A histidine on a strand of the target, a dual specificity protein phosphatase from Paramecium, lies at the centre of this binding site. Both a helix and a strand of the starting design, a 70-residue minibinder, reach it. Nothing here rests on binding measurements: structures and outcomes alike are computed.

Target sequence: MLNHNIALVMSLDNEIKDKGNLFVGGWESIKLIKDQQINAVLSAVWFGCKSLDKNVEHLIIKAEDNPNYEMSKHFEESVKFINDNLKITNVLVHCAAGISRSVCLIIAYMIKIHKIKPQDALMKIQQNRKWANPNDGFKKQLEKYYNEVIEGVQ

Starting binder: QNLSPEEIKAKAFEAAKDYYGYLTDNDEGKVTIEIVDDKTAYAYYDGRRMTVKKDDDGEWGVVDVRNVAQ

The predicted pose of the binder on its target:
Amino acid sequence: MLNHNIALVMSLDNEIKDKGNLFVGGWESIKLIKDQQINAVLSAVWFGCKSLDKNVEHLIIKAEDNPNYEMSKHFEESVKFINDNLKITNVLVHCAAGISRSVCLIIAYMIKIHKIKPQDALMKIQQNRKWANPNDGFKKQLEKYYNEVIEGVQ
Amino acid sequence: QNLSPEEIKAKAFEAAKDYYGYLTDNDEGKVTIEIVDDKTAYAYYDGRRMTVKKDDDGEWGVVDVRNVAQ
């Protein structure tokens, strides 16, 4: 049975030989990291992060779910964390509710690594997490990031 | 505002206690703190290194935790 506390994010093409799966969730997803064999966690919350089990790599980004918050300053660090850890473990990206902040960072990853348009990335996440919906400011930042990434590819 | 080395160590220890909610002032001897600069310190506890940083609001918090058993 699917658990609304955590959702699997599926890549558009599974030909890459990464070892791990990418998950999204809110605070309640932390309870499931052992069951899902997640050894890397990215927390995008304003405060309240606590210690995780040993051997879990933990990146903590202090972030507001606010359209005026500059989430884009965290995109490259977040993308690197997700991409590097997916080579060796399952990865969780979470925020408080698993709707906006964490979804934003996952879309930035899909843009940079997989060259997916922000709207298509969001639709992919929504297949398993229907309420996924970054705030409008984050959506604008993701569109800008996409344009920057595509211009750099030539 | 510049903090003294002792003030930075205190900020890093408070951040470590916030992250490991069971730590108290009596556990200060279990946490080793290394100052990196006026905005960054490492706190070592239980085989892990916490990176503690001062944010734009002046608040200190744990931003990264990794194993140091290598």

That histidine is H58. The binder's fourth strand pairs with the target's strand through backbone hydrogen bonds, binder V65 to target H58 and binder V63 to target I60. From the binder's first helix, Y19 reaches the same strand and the preceding target loop, C49 to V56. Each step makes one mutation in the incumbent, the best binder so far.

## Step 1: position 48

R to Q at position 48 changes a third-strand residue that hydrogen-bonds to the backbone of target V56. This form of the binder is predicted to grip the target far more tightly, and becomes the incumbent. Q48 keeps the bond, while binder N67 settles against target N55 and bonds to its backbone, and binder D64 meets target L59. The shorter, neutral side chain may let the neighbouring strand seat better.

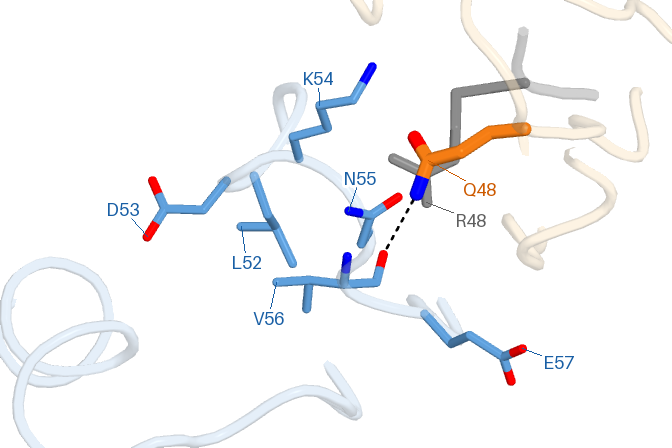
R to Q at position 48, with the old side chain gray, the new one orange and target residues L52 to E57 blue. Here and below, any dashes link polar atoms that lie close in one sampled model; a bond that most other predictions lack is treated as absent in the text.

## Step 2: position 69

A to K at position 69 alters a loop residue with no lasting target contact. On a quick pass, the mutation seems neutral for predicted binding, and the incumbent stays. K69 finds no steady partner either, which probably explains the indifference.

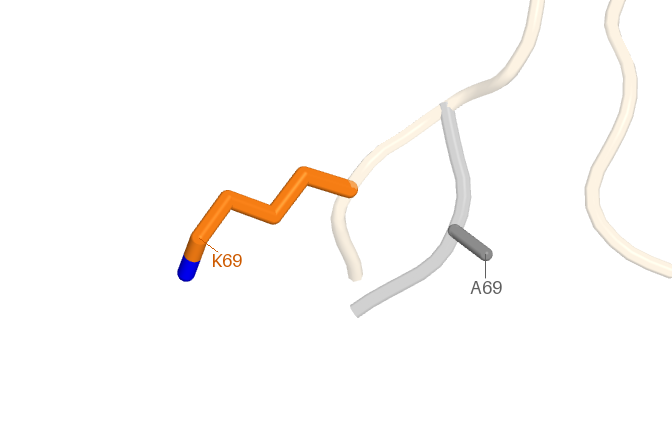
A to K at position 69, with no target residue near enough to draw.

## Step 3: position 67

N to S at position 67 shortens a fourth-strand residue that rests on target N55 and hydrogen-bonds to its backbone. Against the incumbent, the variant ranks far lower for predicted binding. S67 retains a backbone bond to target E57 but trades N55 for the backbone of target K54, and binder Q48 likewise moves from target V56 to K54. Asparagine's reach seems to keep this region aligned.

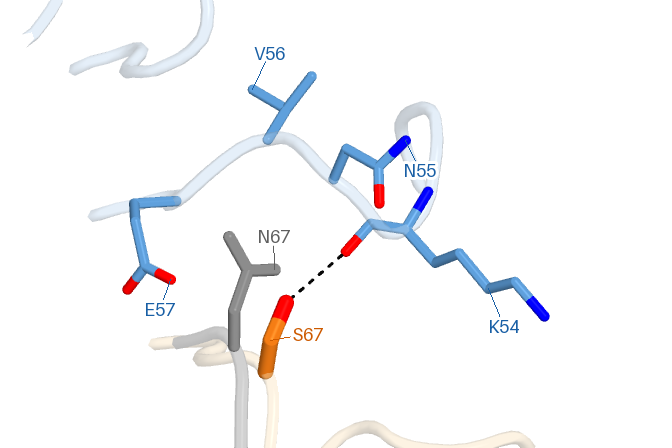
N to S at position 67, beside target K54, N55, V56 and E57.

## Step 4: position 62

V to L at position 62 enlarges a fourth-strand side chain lying against target I60. Predicted binding is far lower. The variant has no reliable placement on the target, so contacts cannot explain the loss. A compact, beta-branched valine may simply suit this strand better.

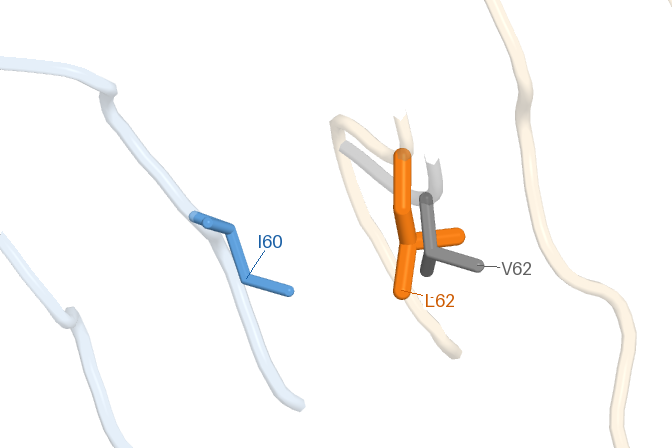
V to L at position 62, beside target I60.

## Step 5: position 19

Y to H at position 19 replaces a ring nestled among target C49, K50, S51, H58 and I60, and hydrogen-bonded to H58. The histidine form is predicted to grip far less tightly. Its bound arrangement is uncertain, though a smaller, more polar ring plausibly fails to span the target's loop and strand.

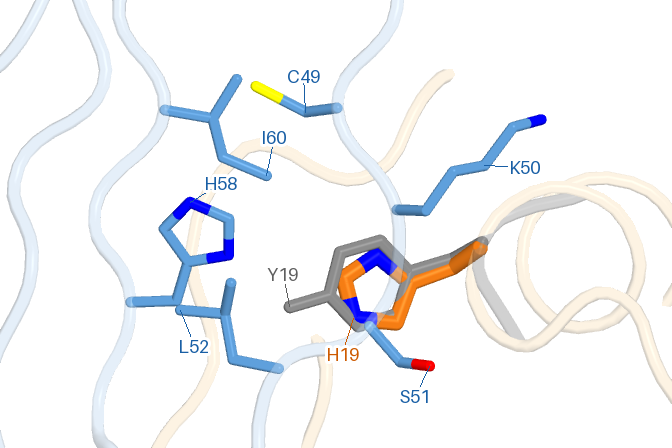
Y to H at position 19, laid onto the incumbent's pose beside target C49 to L52, H58 and I60.

## Step 6: position 20

Y to G at position 20 removes a loop side chain that leans on target S51. The mutation seems to hurt predicted binding badly. G20 makes a backbone hydrogen bond to S51, but the ring's packing goes, as does the contact of binder V62 with target I60. Glycine's flexibility may also unsettle the adjacent binder Y19.

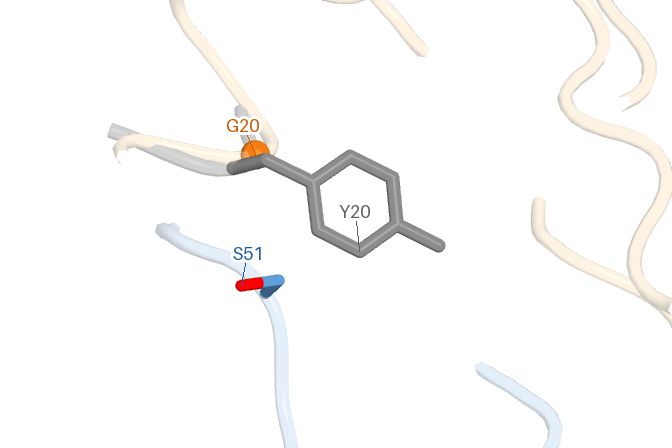
Y to G at position 20, beside target S51.

## Step 7: position 64

D to L at position 64 replaces a fourth-strand acid that touches target L59 and sits near the similarly charged target E77. Compared with the incumbent, the variant ranks higher for predicted binding, and L64 is carried forward with Q48. Leucine contacts target F81 as well as L59, and binder R66 gains a salt bridge to target E57. Hydrophobic burial and relief of charge repulsion probably both contribute.

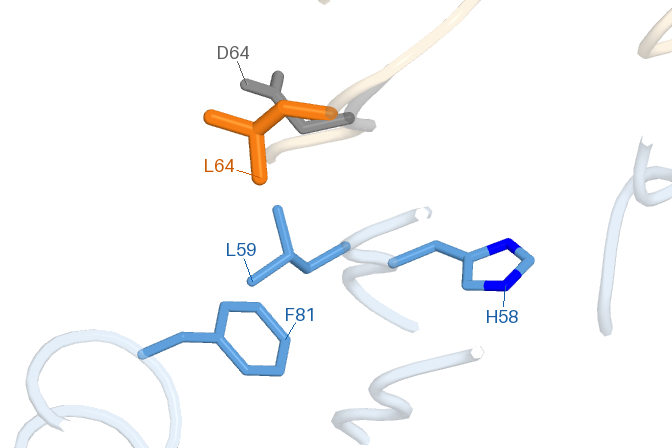
D to L at position 64, beside target H58, L59 and F81.

## Step 8: position 46

D to E at position 46 lengthens a loop residue that forms a salt bridge with target K54. Computed binding is about steady, and D46 stays. E46 holds no persistent contact, suggesting that the bridge is worth little, as is common for exposed ion pairs.

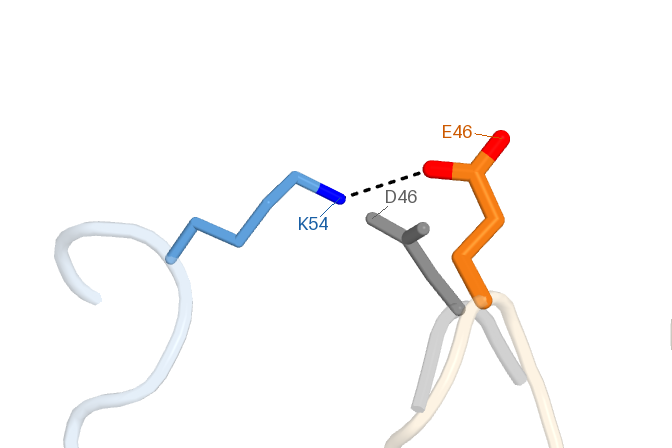
D to E at position 46, beside target K54.

## Step 9: position 64

L to P at position 64 replaces the leucine covering target L59 and F81. The proline form is expected to hold the target far less tightly. No dependable bound structure emerges. Proline lacks an amide hydrogen and constrains the backbone, so it probably distorts the strand between the binder's pairing residues, V63 and V65.

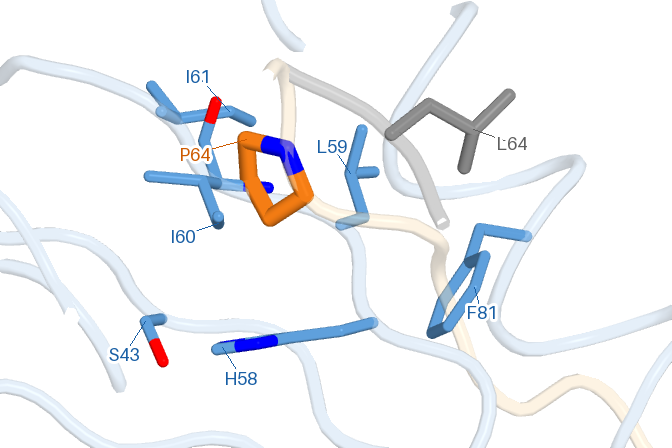
L to P at position 64, laid onto the incumbent's pose near target H58 to I61 and F81.

## Step 10: position 22

Y to S at position 22 trims a loop residue that has no stable hold on the target. The change looks neutral for predicted binding, and the incumbent stands. S22 is equally unengaged, so the interface appears not to need this ring.

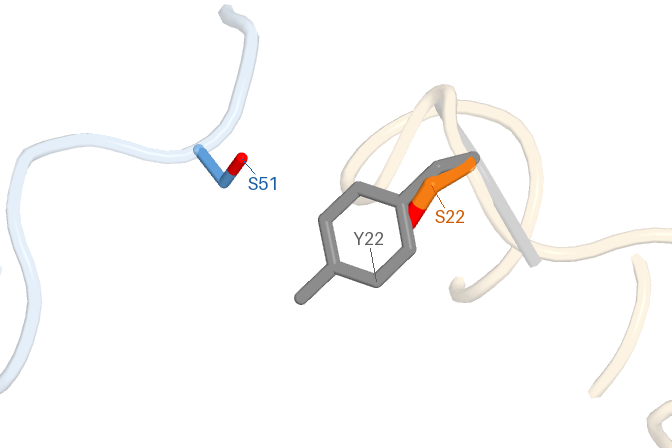
Y to S at position 22, with target S51.

## Step 11: position 65

V to N at position 65 puts a polar side chain where valine lies against target H58 and pairs with its backbone. Benchmarked against the incumbent, the variant ranks far lower for modelled binding. It cannot be placed on the target with confidence. Asparagine favors strands less than valine does, and may weaken both pairing and packing.

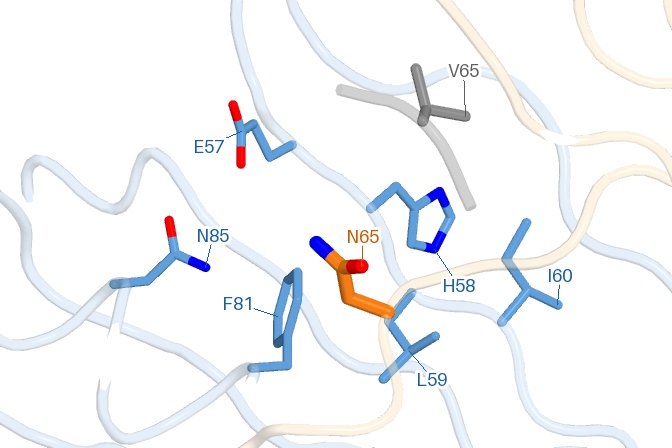
V to N at position 65, laid onto the incumbent's pose near target E57 to I60, F81 and N85.

## Step 12: position 65

V to Y at position 65 swaps the same valine, next to target H58, for a large aromatic residue. Predicted binding is much lower. Y65 keeps the backbone pairing, but packs against target K54 instead of H58 and bonds to the K54 backbone. Binder Q48 loses target V56, and binder N67 loses target N55. The ring seems to gain its contacts by displacing more useful ones.

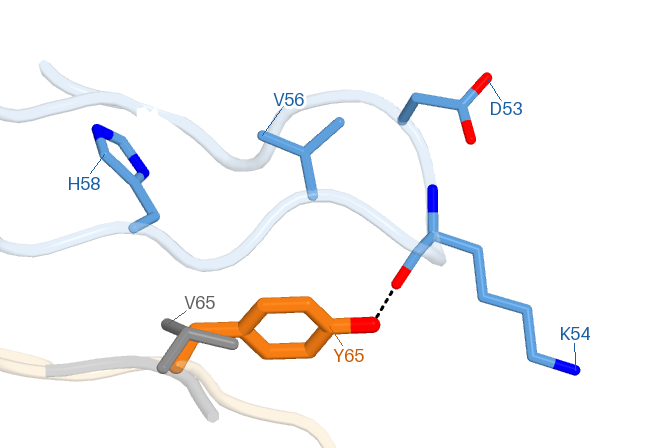
V to Y at position 65, beside target D53, K54, V56 and H58.

## Step 13: position 19

Y to D at position 19 puts a short acid in place of the ring linking the target's loop to its H58 and I60. This form is predicted to grip far more loosely. D19 only grazes target C49, K50 and S51. Binder D18 loses its backbone bond to target K50, and binder R66 its bridge to target E57, suggesting that the disturbance spreads across the interface.

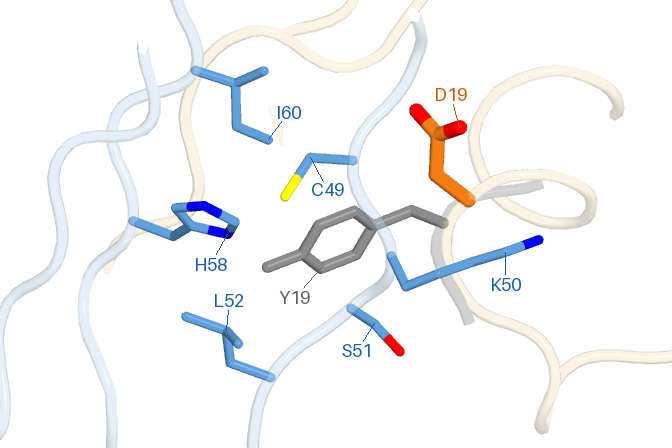
Y to D at position 19, beside target C49 to L52, H58 and I60.

## Step 14: position 48

Q to Y at position 48 replaces the glutamine bonded to the backbone of target V56. On a quick pass, predicted binding seems to suffer greatly. Y48 hydrogen-bonds to target N55 instead, while binder N67 loses its hold on that residue. The tyrosine may be competing with N67 for the same part of the loop.

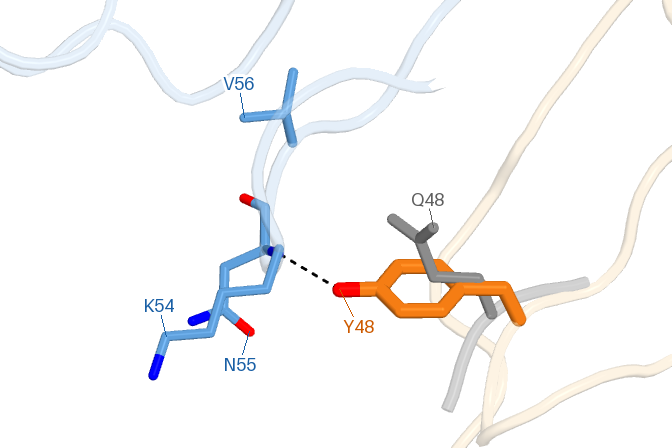
Q to Y at position 48, beside target K54, N55 and V56.

## Step 15: position 48

Q to H at position 48 brings a smaller ring to the same contact with target V56. Set against the incumbent, the variant ranks lower for predicted binding. H48 rests on target K54 and bonds to its backbone, and binder Y19 slips off target C49. Neither ring tried here preserves the V56 bond, which may require a flexible side chain.

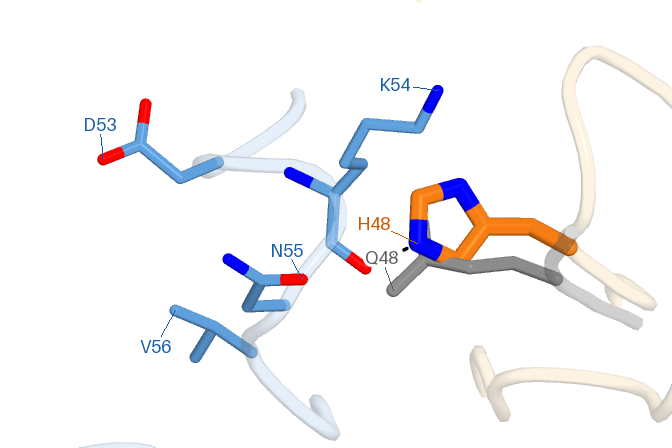
Q to H at position 48, beside target D53 to V56.

## Step 16: position 19

Y to S at position 19 keeps a hydroxyl but removes the ring that touches target C49 to S51, H58 and I60. Modelled binding is far lower. S19 is left with just a backbone hydrogen bond to target S51. Serine is presumably too short to fill the space or bring its hydroxyl to H58.

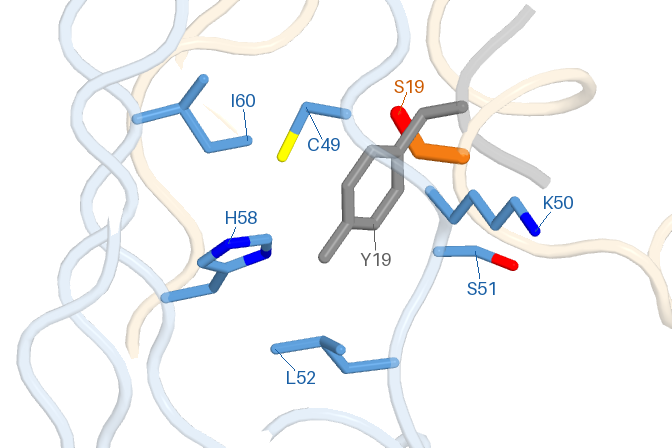
Y to S at position 19, beside target C49 to L52, H58 and I60.

## Step 17: position 19

Y to F at position 19 keeps the ring but removes the hydroxyl that bonds to target H58. The phenylalanine form is predicted to grip much less tightly. F19 preserves the contacts with target C49, K50, S51 and I60, yet loses both bonding and packing with H58. Binder Q48 also shifts from target V56 to K54. The hydroxyl appears to anchor the ring against the histidine.

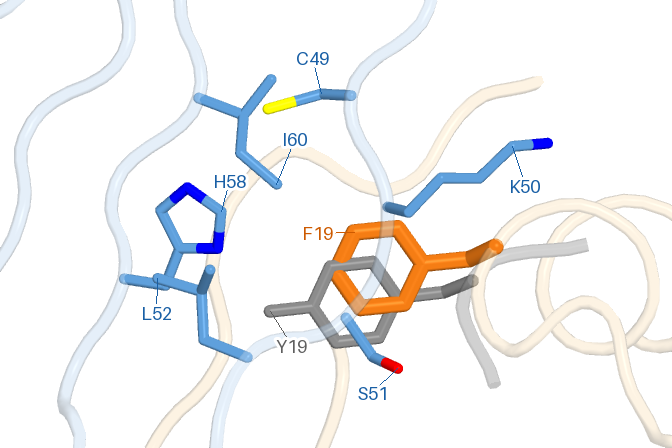
Y to F at position 19, beside target C49 to L52, H58 and I60.

## Step 18: position 64

L to A at position 64 cuts back the side chain spanning target L59 and F81. This seems to hurt computed binding severely. A64 merely brushes target H58 and L59, and binder R66 loses its packing and salt bridge with target E57. Being uncharged is apparently not enough here without the bulk to cover the hydrophobic patch.

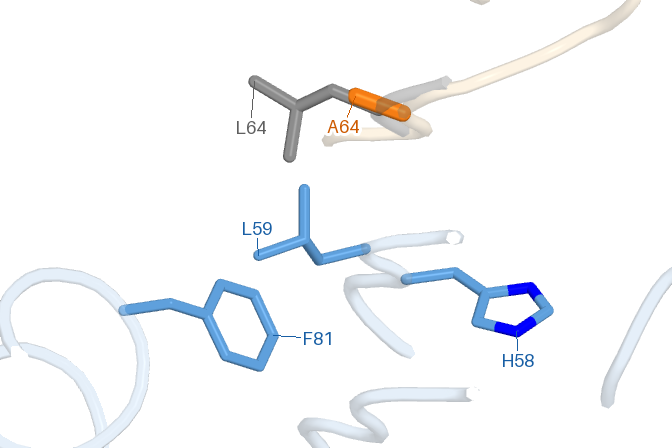
L to A at position 64, beside target H58, L59 and F81.

## Step 19: position 63

V to F at position 63 enlarges a fourth-strand residue whose backbone pairs with target I60. Relative to the incumbent, the variant ranks lower for predicted binding. F63 keeps the pairing and adds packing against target L59 and E77, while binder D56 gains a salt bridge to target K73. These contacts do not explain the decline.

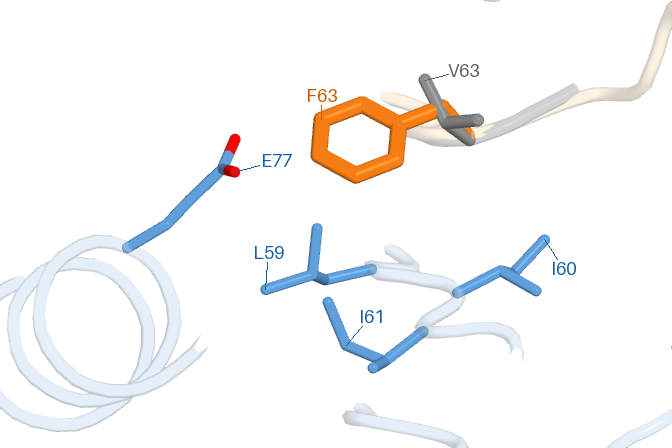
V to F at position 63, beside target L59, I60, I61 and E77.

## The final design and what the target wants

The best design carries two mutations, R to Q at position 48 and D to L at position 64, and is predicted to bind far better than the start, with a confidently modelled interface.

Final binder: QNLSPEEIKAKAFEAAKDYYGYLTDNDEGKVTIEIVDDKTAYAYYDGQRMTVKKDDDGEWGVVLVRNVAQ

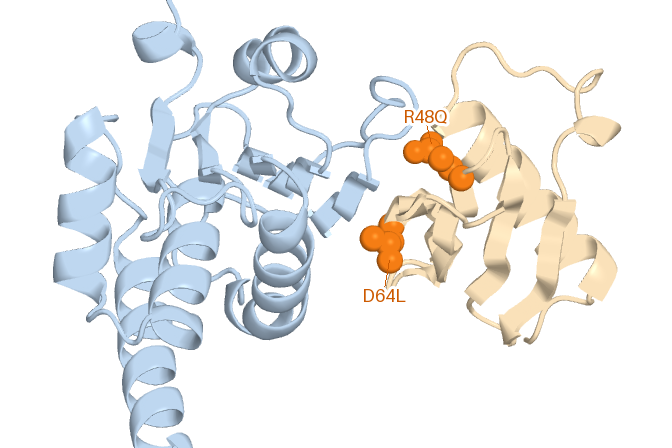
The whole final complex, with the target pale blue, the binder pale orange and side chains that differ from the start as orange spheres.

The predictions favor a binder strand that pairs with the backbone of target H58 and I60, with compact valines at binder positions 62, 63 and 65. At position 64 they favor leucine, hydrophobic and large enough to cover target L59 and F81 without placing an acid near target E77. Binder position 19 calls for tyrosine, whose ring spans loop and strand while its hydroxyl reaches target H58, with binder Y20 alongside on target S51. Along the rest of the target's loop, neutral amides fare best: binder Q48 bonding to the backbone of target V56, and binder N67 to that of target N55.

The predictions argue against proline in the pairing strand, larger residues in place of its valines, asparagine at 65, rings at 48, and smaller side chains at 19, 20, 64 or 67. Variants that trade target N55 or V56 for the K54 backbone consistently lose predicted affinity. Binder positions 22, 46 and 69 each tolerate the one mutation tried, which makes them the likeliest places for changes that leave predicted binding intact.